A glutamate lay in the middle of the site, an acidic side chain on a stretch of β-strands otherwise rich in aromatic and aliphatic residues. It belonged to the target, lipid A deacylase from Variovorax, for which a 91-residue minibinder was varied. All structures and binding outcomes described here were computed by a predictive model, and none was measured.

Target sequence: MHNNRMTMAAVLLALAATGATAQTLADASPAIYVEGGQTLHGSANSDMAGIGVMLPWPSVAGWQGSGRSFYWDLFASQWRGPLNGDRRSIAQIGAIATWRYRFDGGASPWFVEGGIGVSVMDRLYQTDDRGFSTAFQFTEAIGAGYSFGANGRHELSLRLQHFSNAGIKKPNPGENFVRLRYAYRF

Starting binder: DDDDDDDDDDAIMRIIAEGHEVLFDAILDELEEVAPNDPNNPAIREVLARIREAKDRFDKSVDDGDPEDALERARILFFFVFMFVALVESQ

That glutamate, the target's Glu140, touched binder residues Ile16 in helix 1 and Leu71 and Arg75 in helix 3. Helix 1 ran from the target's Leu40 and Arg130, past Leu160, to Trp63 and Trp99, while helix 3 reached its Phe138, Trp72 and Val60. The starting design served as the first running best.

For this binder, the combination of E30N, V34M, L71H and V85A was predicted to hinder binding. Asn30 gave up a salt bridge to the target's Arg68, and Ala85 only grazed the target's Val60. His71 gained a hydrogen bond to the target's Glu140 and Met34 reached its Trp63, but these additions apparently did not repay the losses. The set was dropped.

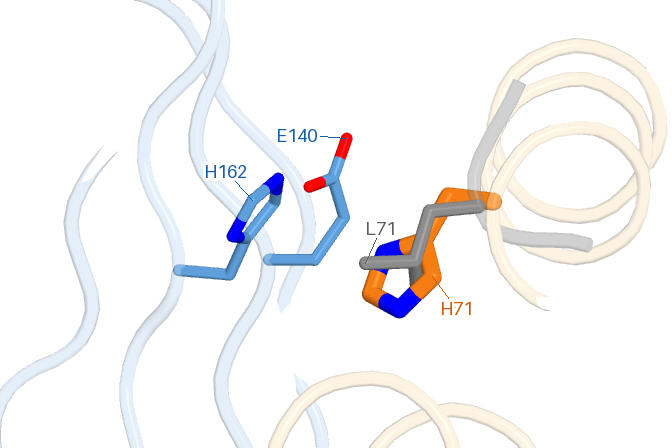
L71H beside target Glu140 and His162, with the old side chain gray, the new one orange and target residues blue. Only one of the repeated predictions is pictured each time, with dashes for its possible hydrogen bonds; the text follows the consensus of the predictions, so the two can differ.

The I27V, E30D, L31V and E89R mutations together left predicted affinity about the same. The shorter Val27 lost the target's Trp63 but retained Trp99, Asp30 preserved the salt bridge to target Arg68, and Arg89 found a backbone hydrogen bond at target Pro58. Gains and losses may have cancelled, and the starting design stayed.

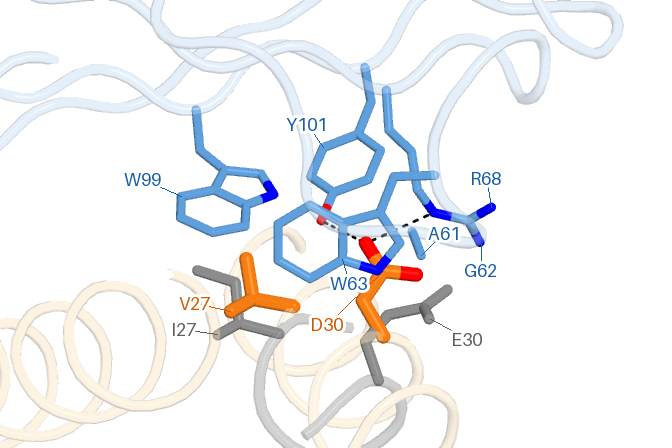
E30D and I27V with target Trp63, Arg68 and Trp99.

When I12L and I15L were put into helix 1, predicted affinity fell. Both leucines still met the target's Leu160, and Leu12 even added its Val178, although the binder's Phe24 left target Ile116. The local contacts did not explain the decline, and the isoleucines were retained.

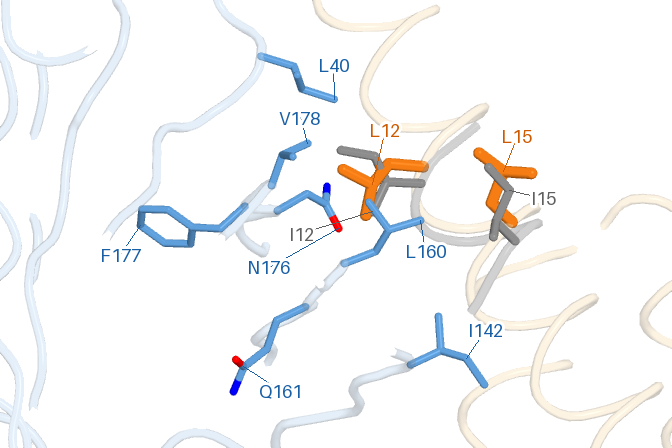
I12L and I15L with target Leu40, Leu160, Asn176 and Val178.

The next mutant paired E30I with R75D. Relative to the running best, its modelled affinity was raised. Ile30 traded the salt bridge with target Arg68 for packing against that residue and Trp63, a plausible fit for a hydrocarbon side chain. Asp75 kept the target's Phe138 but surrendered a salt bridge to its Glu140 and a hydrogen bond to its Ser164, leaving like charges close together. The salt bridges thus seemed dispensable in this pairing, though neither mutation could be credited alone. Both were carried forward.

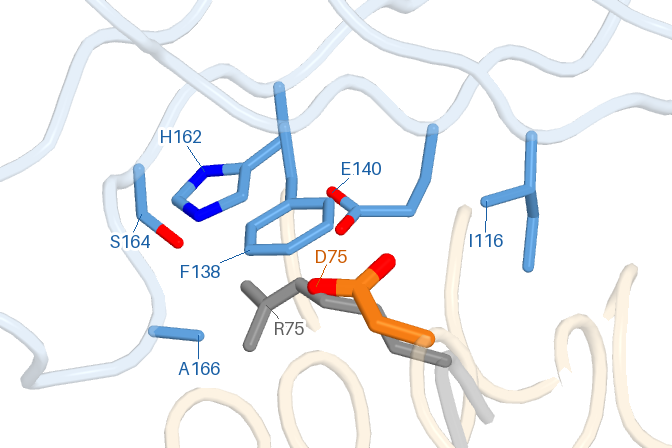
R75D with target Phe138, Glu140, Ser164 and Ala166.

The modelled interaction between the target and the M13W, I27V mutant suffered greatly. Trp13 kept methionine's contact with target His162 and added hydrogen bonds to it and to Asn176, while Val27 still touched the target's Trp63 and Trp99. The contacts offered no clear cause. Since I27V had been tolerated in other company, the bulk of the indole was the likelier culprit. Neither was kept.

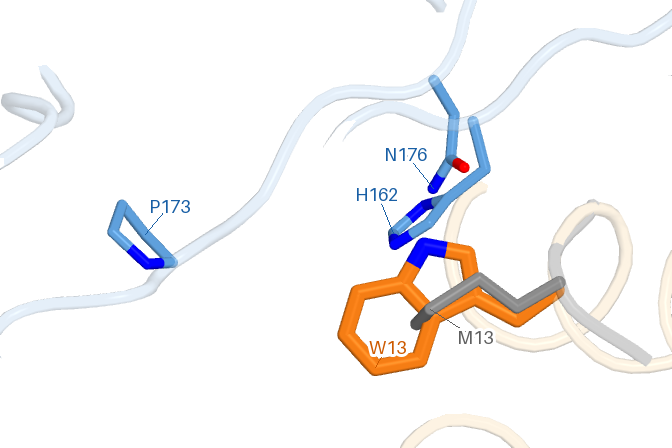
M13W with target His162, Pro173 and Asn176.

Given D9K, I12G, L71V and E89D, the binder was expected to bind far less readily, and it could not be placed reliably on the target. In the running best, Asp9 had paired with target Arg130, and Ile12 had rested against target Leu40 and Leu160. Reversing that charge and deleting that side chain probably undermined the start of helix 1. The mutant was discarded.

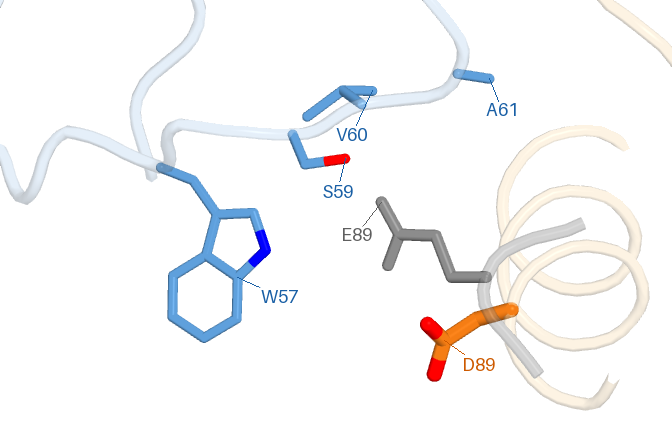
E89D, laid onto the earlier design's pose, near target Ser59, Val60 and Ala61.

For this binder, I12G, L23K, A26S and V34I were predicted to hinder binding severely, and no dependable complex emerged. Besides stripping position 12 again, the set put a charge where Leu23 had lain against the target's Trp63, Trp99 and Gly114. Burying lysine is costly and glycine destabilizes helices, so either could have contributed. The running best stood.

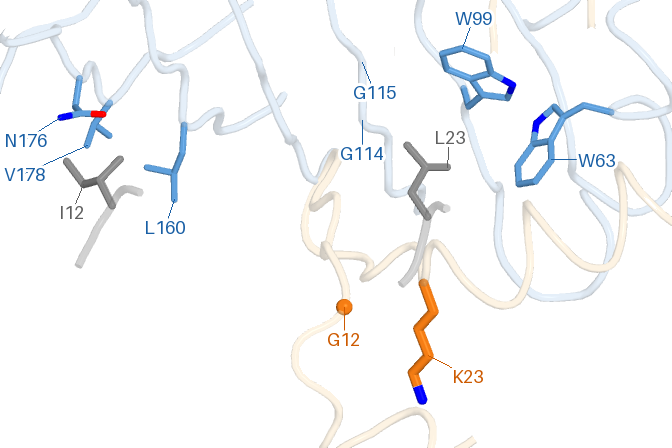
L23K and I12G, laid onto the earlier design's pose, with target Trp63, Trp99 and Leu160.

The L71R, D75L, F82D and F84I mutations, all in helix 3, badly compromised predicted affinity and left the binding geometry uncertain. Leu71 had covered the target's Glu140 and His162, and Phe82 had met its Trp72. An aspartate would be a poor partner for that indole, and offering arginine to the target's glutamate did not rescue the set, which was rejected.

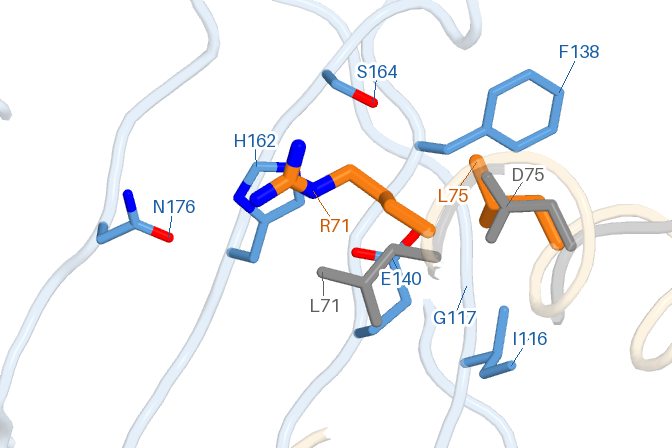
L71R and D75L, laid onto the earlier design's pose, with target Phe138, Glu140 and His162.

When L71V, E72K, V85P and E89Q went into the same helix, computed affinity fell. Val71 reached the target's His162 but no longer its Glu140, whereas Lys72 maintained the contact with target Ala166. Pro85 drew back from the target's Val60 and Ala61, and may also have strained the helix, since proline lacks a backbone hydrogen bond donor. None was adopted.

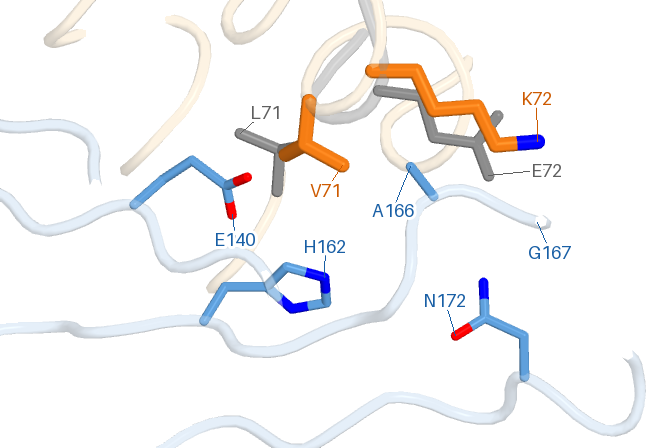
L71V and E72K with target Glu140, His162 and Ala166.

Another mutant combined D9L, G19S, I30L and E89L. Relative to the running best, its predicted affinity was sharply lowered, with no trustworthy placement to inspect. Leucine could reproduce neither Asp9's salt bridge to target Arg130 nor its hydrogen bond to target Asn176. That loss was a reasonable suspect, although reshaping position 30 beside the target's Trp63 might also have mattered. The set was abandoned.

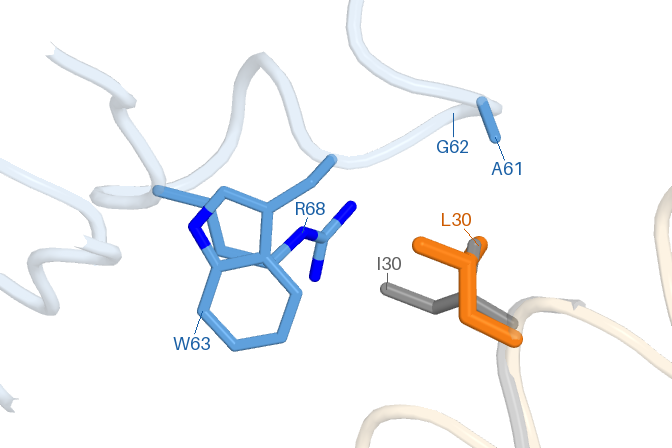
I30L, laid onto the earlier design's pose, with target Gly62, Trp63 and Arg68.

The predicted interaction between the target and the G19A, A26E, V34A, F78Q mutant suffered. Phe78 had nestled against the target's Ala97, Trp99 and Ile116; Gln78 kept the last of these and hydrogen-bonded to the target's Glu140 and nearby backbone. The binder shifted, and its Asp9 lost the salt bridge to target Arg130. New polar bonds apparently could not compensate for the disturbed fit, and the running best remained.

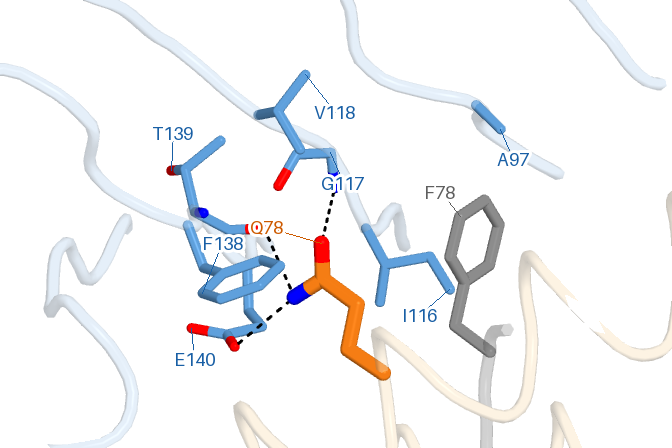
F78Q with target Ile116, Gly117, Thr139 and Glu140.

Carrying D5Q, I12Y, H20K and A26Y, the binder was expected to bind much less readily, and its position on the target was unresolved. His20 had sat close against the strands, hydrogen-bonded to the backbone of target Gly115. A flexible, charged lysine may have been unable to replace that compact ring, and the tyrosines may have crowded sites built around smaller residues. All were set aside.

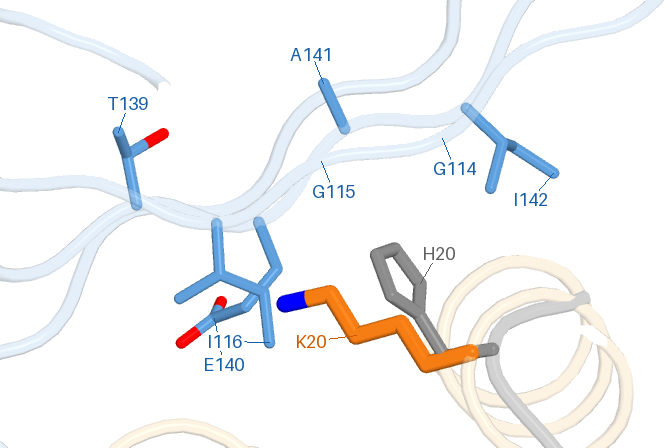
H20K, laid onto the earlier design's pose, with target Gly115, Ile116 and Glu140.

For this binder, F78Y, F82L, V85S and E89D were predicted to help binding. Tyr78 kept an aromatic ring against the target's Trp99 and Ile116, while Leu82 held its Trp72 and spread to Ala97 and Trp99. Ser85 withdrew from the target's Val60 and Ala61, but Asp89 settled against both and hydrogen-bonded to the alanine's backbone. Helix 3 seemed better seated, though no single mutation was isolated as the cause. This mutant became the running best.

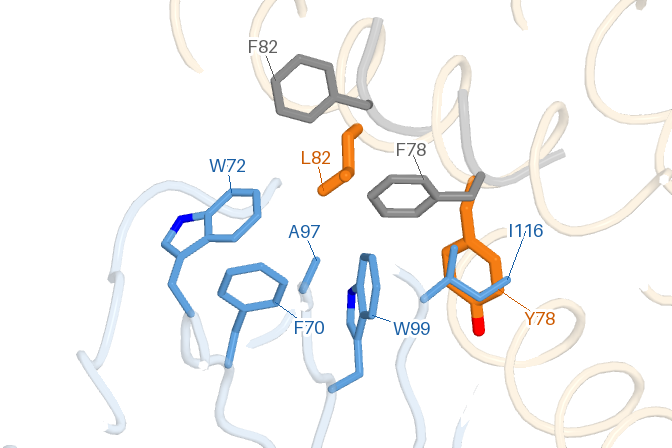
F78Y and F82L with target Trp72, Ala97, Trp99 and Ile116.

The D4Y and A54S mutations spared predicted affinity for the target. Neither position, in helices 1 and 2 respectively, made lasting contact before or after, which probably explained the indifference. They were not carried forward.

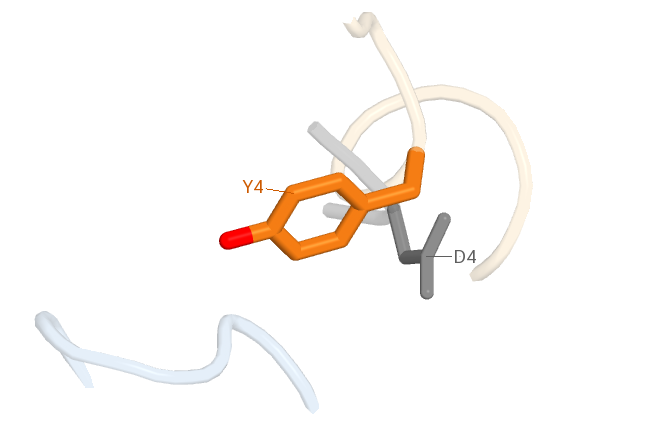
D4Y, with no target residue near enough to be drawn.

When D9G, I15L, I16R and L23K were put into the binder, predicted affinity fell steeply, and no credible arrangement was found. Ile16 had fitted among the target's Glu140, Leu160, Gln161 and His162, where arginine may have been too long despite the nearby acid. The mutant also removed Asp9 and placed a charge at position 23 again, so blame could not be apportioned. It was rejected.

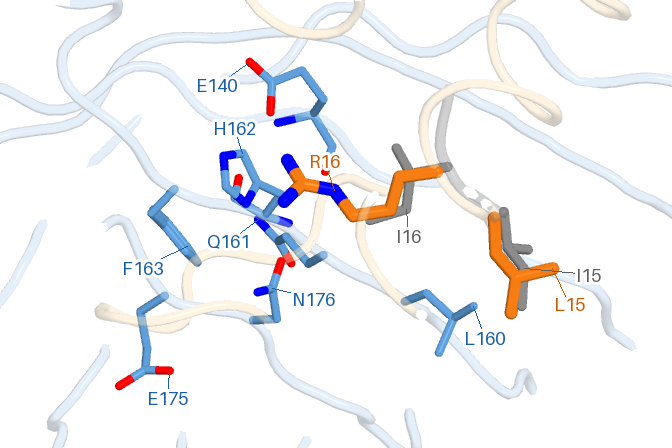
I16R and I15L, laid onto the earlier design's pose, with target Glu140, Leu160 and His162.

Next came D5S, I27Y, V34A and S85L. Relative to the running best, modelled affinity was lowered. Tyr27 added a hydrogen bond to the backbone of target Arg100, Ser5 made one to target His41, and Leu85 reached the target's Trp57, Trp63 and Phe70. Yet the binder's Leu23 lost its hold on target Trp63, Trp99 and Gly114, suggesting that the larger side chains had displaced more valuable packing. The running best was retained.

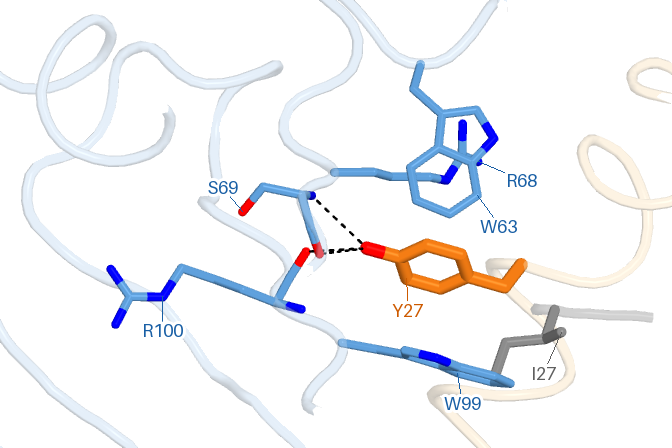
I27Y with target Trp63, Arg68, Trp99 and Arg100.

The computed interaction between the target and the M13E, E68Q mutant was essentially unaffected. Glu13 stayed against target His162 and gained a hydrogen bond to target Asn176, while position 68 remained peripheral. Position 13 thus appeared to accept a flexible polar side chain, but without a clear gain the pair was not adopted.

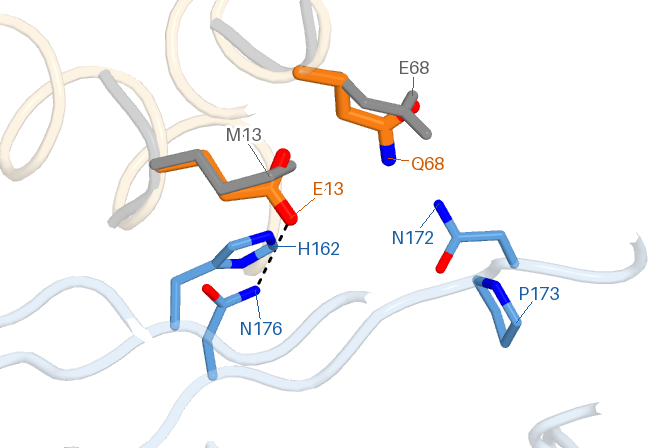
M13E and E68Q with target His162, Asn172, Pro173 and Asn176.

With L71A, E72L, D75N and Y78K, the binder was expected to bind far less readily, and the model settled on no reliable complex. Alanine would shorten Leu71's reach toward the target's Glu140 and His162, and lysine would replace the ring lying on its Trp99 and Ile116. Lost packing along helix 3 was the likely cost, and the mutant was dropped.

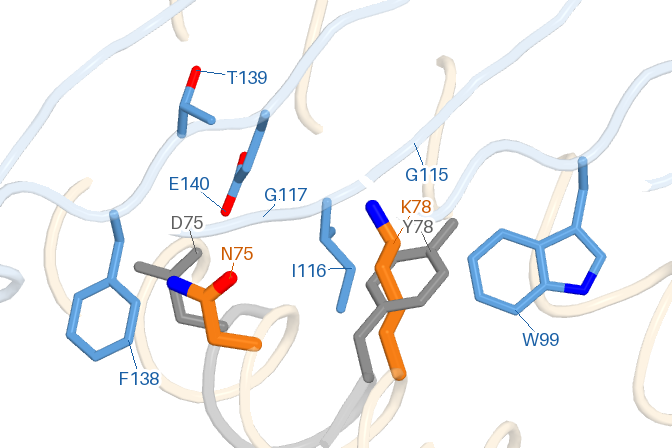
D75N and Y78K with target Trp99, Ile116, Phe138 and Glu140.

The best design overall therefore carried E30I, R75D, F78Y, F82L, V85S and E89D. It was predicted to bind better than the starting design, with a confidently modelled interface.

Final binder: DDDDDDDDDDAIMRIIAEGHEVLFDAILDILEEVAPNDPNNPAIREVLARIREAKDRFDKSVDDGDPEDALERADILYFFVLMFSALVDSQ

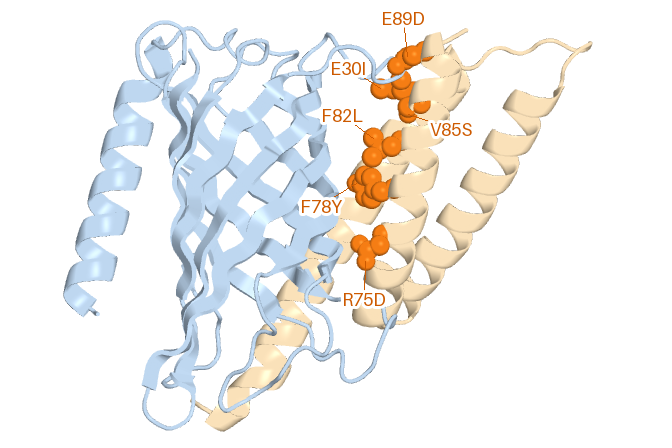
The final complex, with the target pale blue, the binder pale orange and side chains that differ from the start as orange spheres.

The predictions favored a largely nonpolar face on binder helix 1: Ile12, Ile15 and Ile16 around the target's Leu160, and Leu23, Ile27 and Ile30 by its Trp63. Two polar binder residues accompanied them, Asp9 paired with target Arg130 and His20 bonded to the target's backbone. On helix 3 they favored Leu71 against target Glu140 and His162, an aromatic ring at 78 and leucine at 82 near target Trp99, and Asp89 at the target's Ala61. Position 75 did not need a positive charge opposite the central glutamate.

Because mutations came in groups, these preferences remained inferences. The predictions disfavored sets that removed the binder's Asp9, altered Ile12, shortened Leu71, put tryptophan at 13 or tyrosine at 27, or introduced charge at 16, 20, 23, 78 or 82. Extra hydrogen bonds alone were a poor guide; the modelled target seemed to prefer side chains that fitted its surface while leaving their neighbors' packing intact.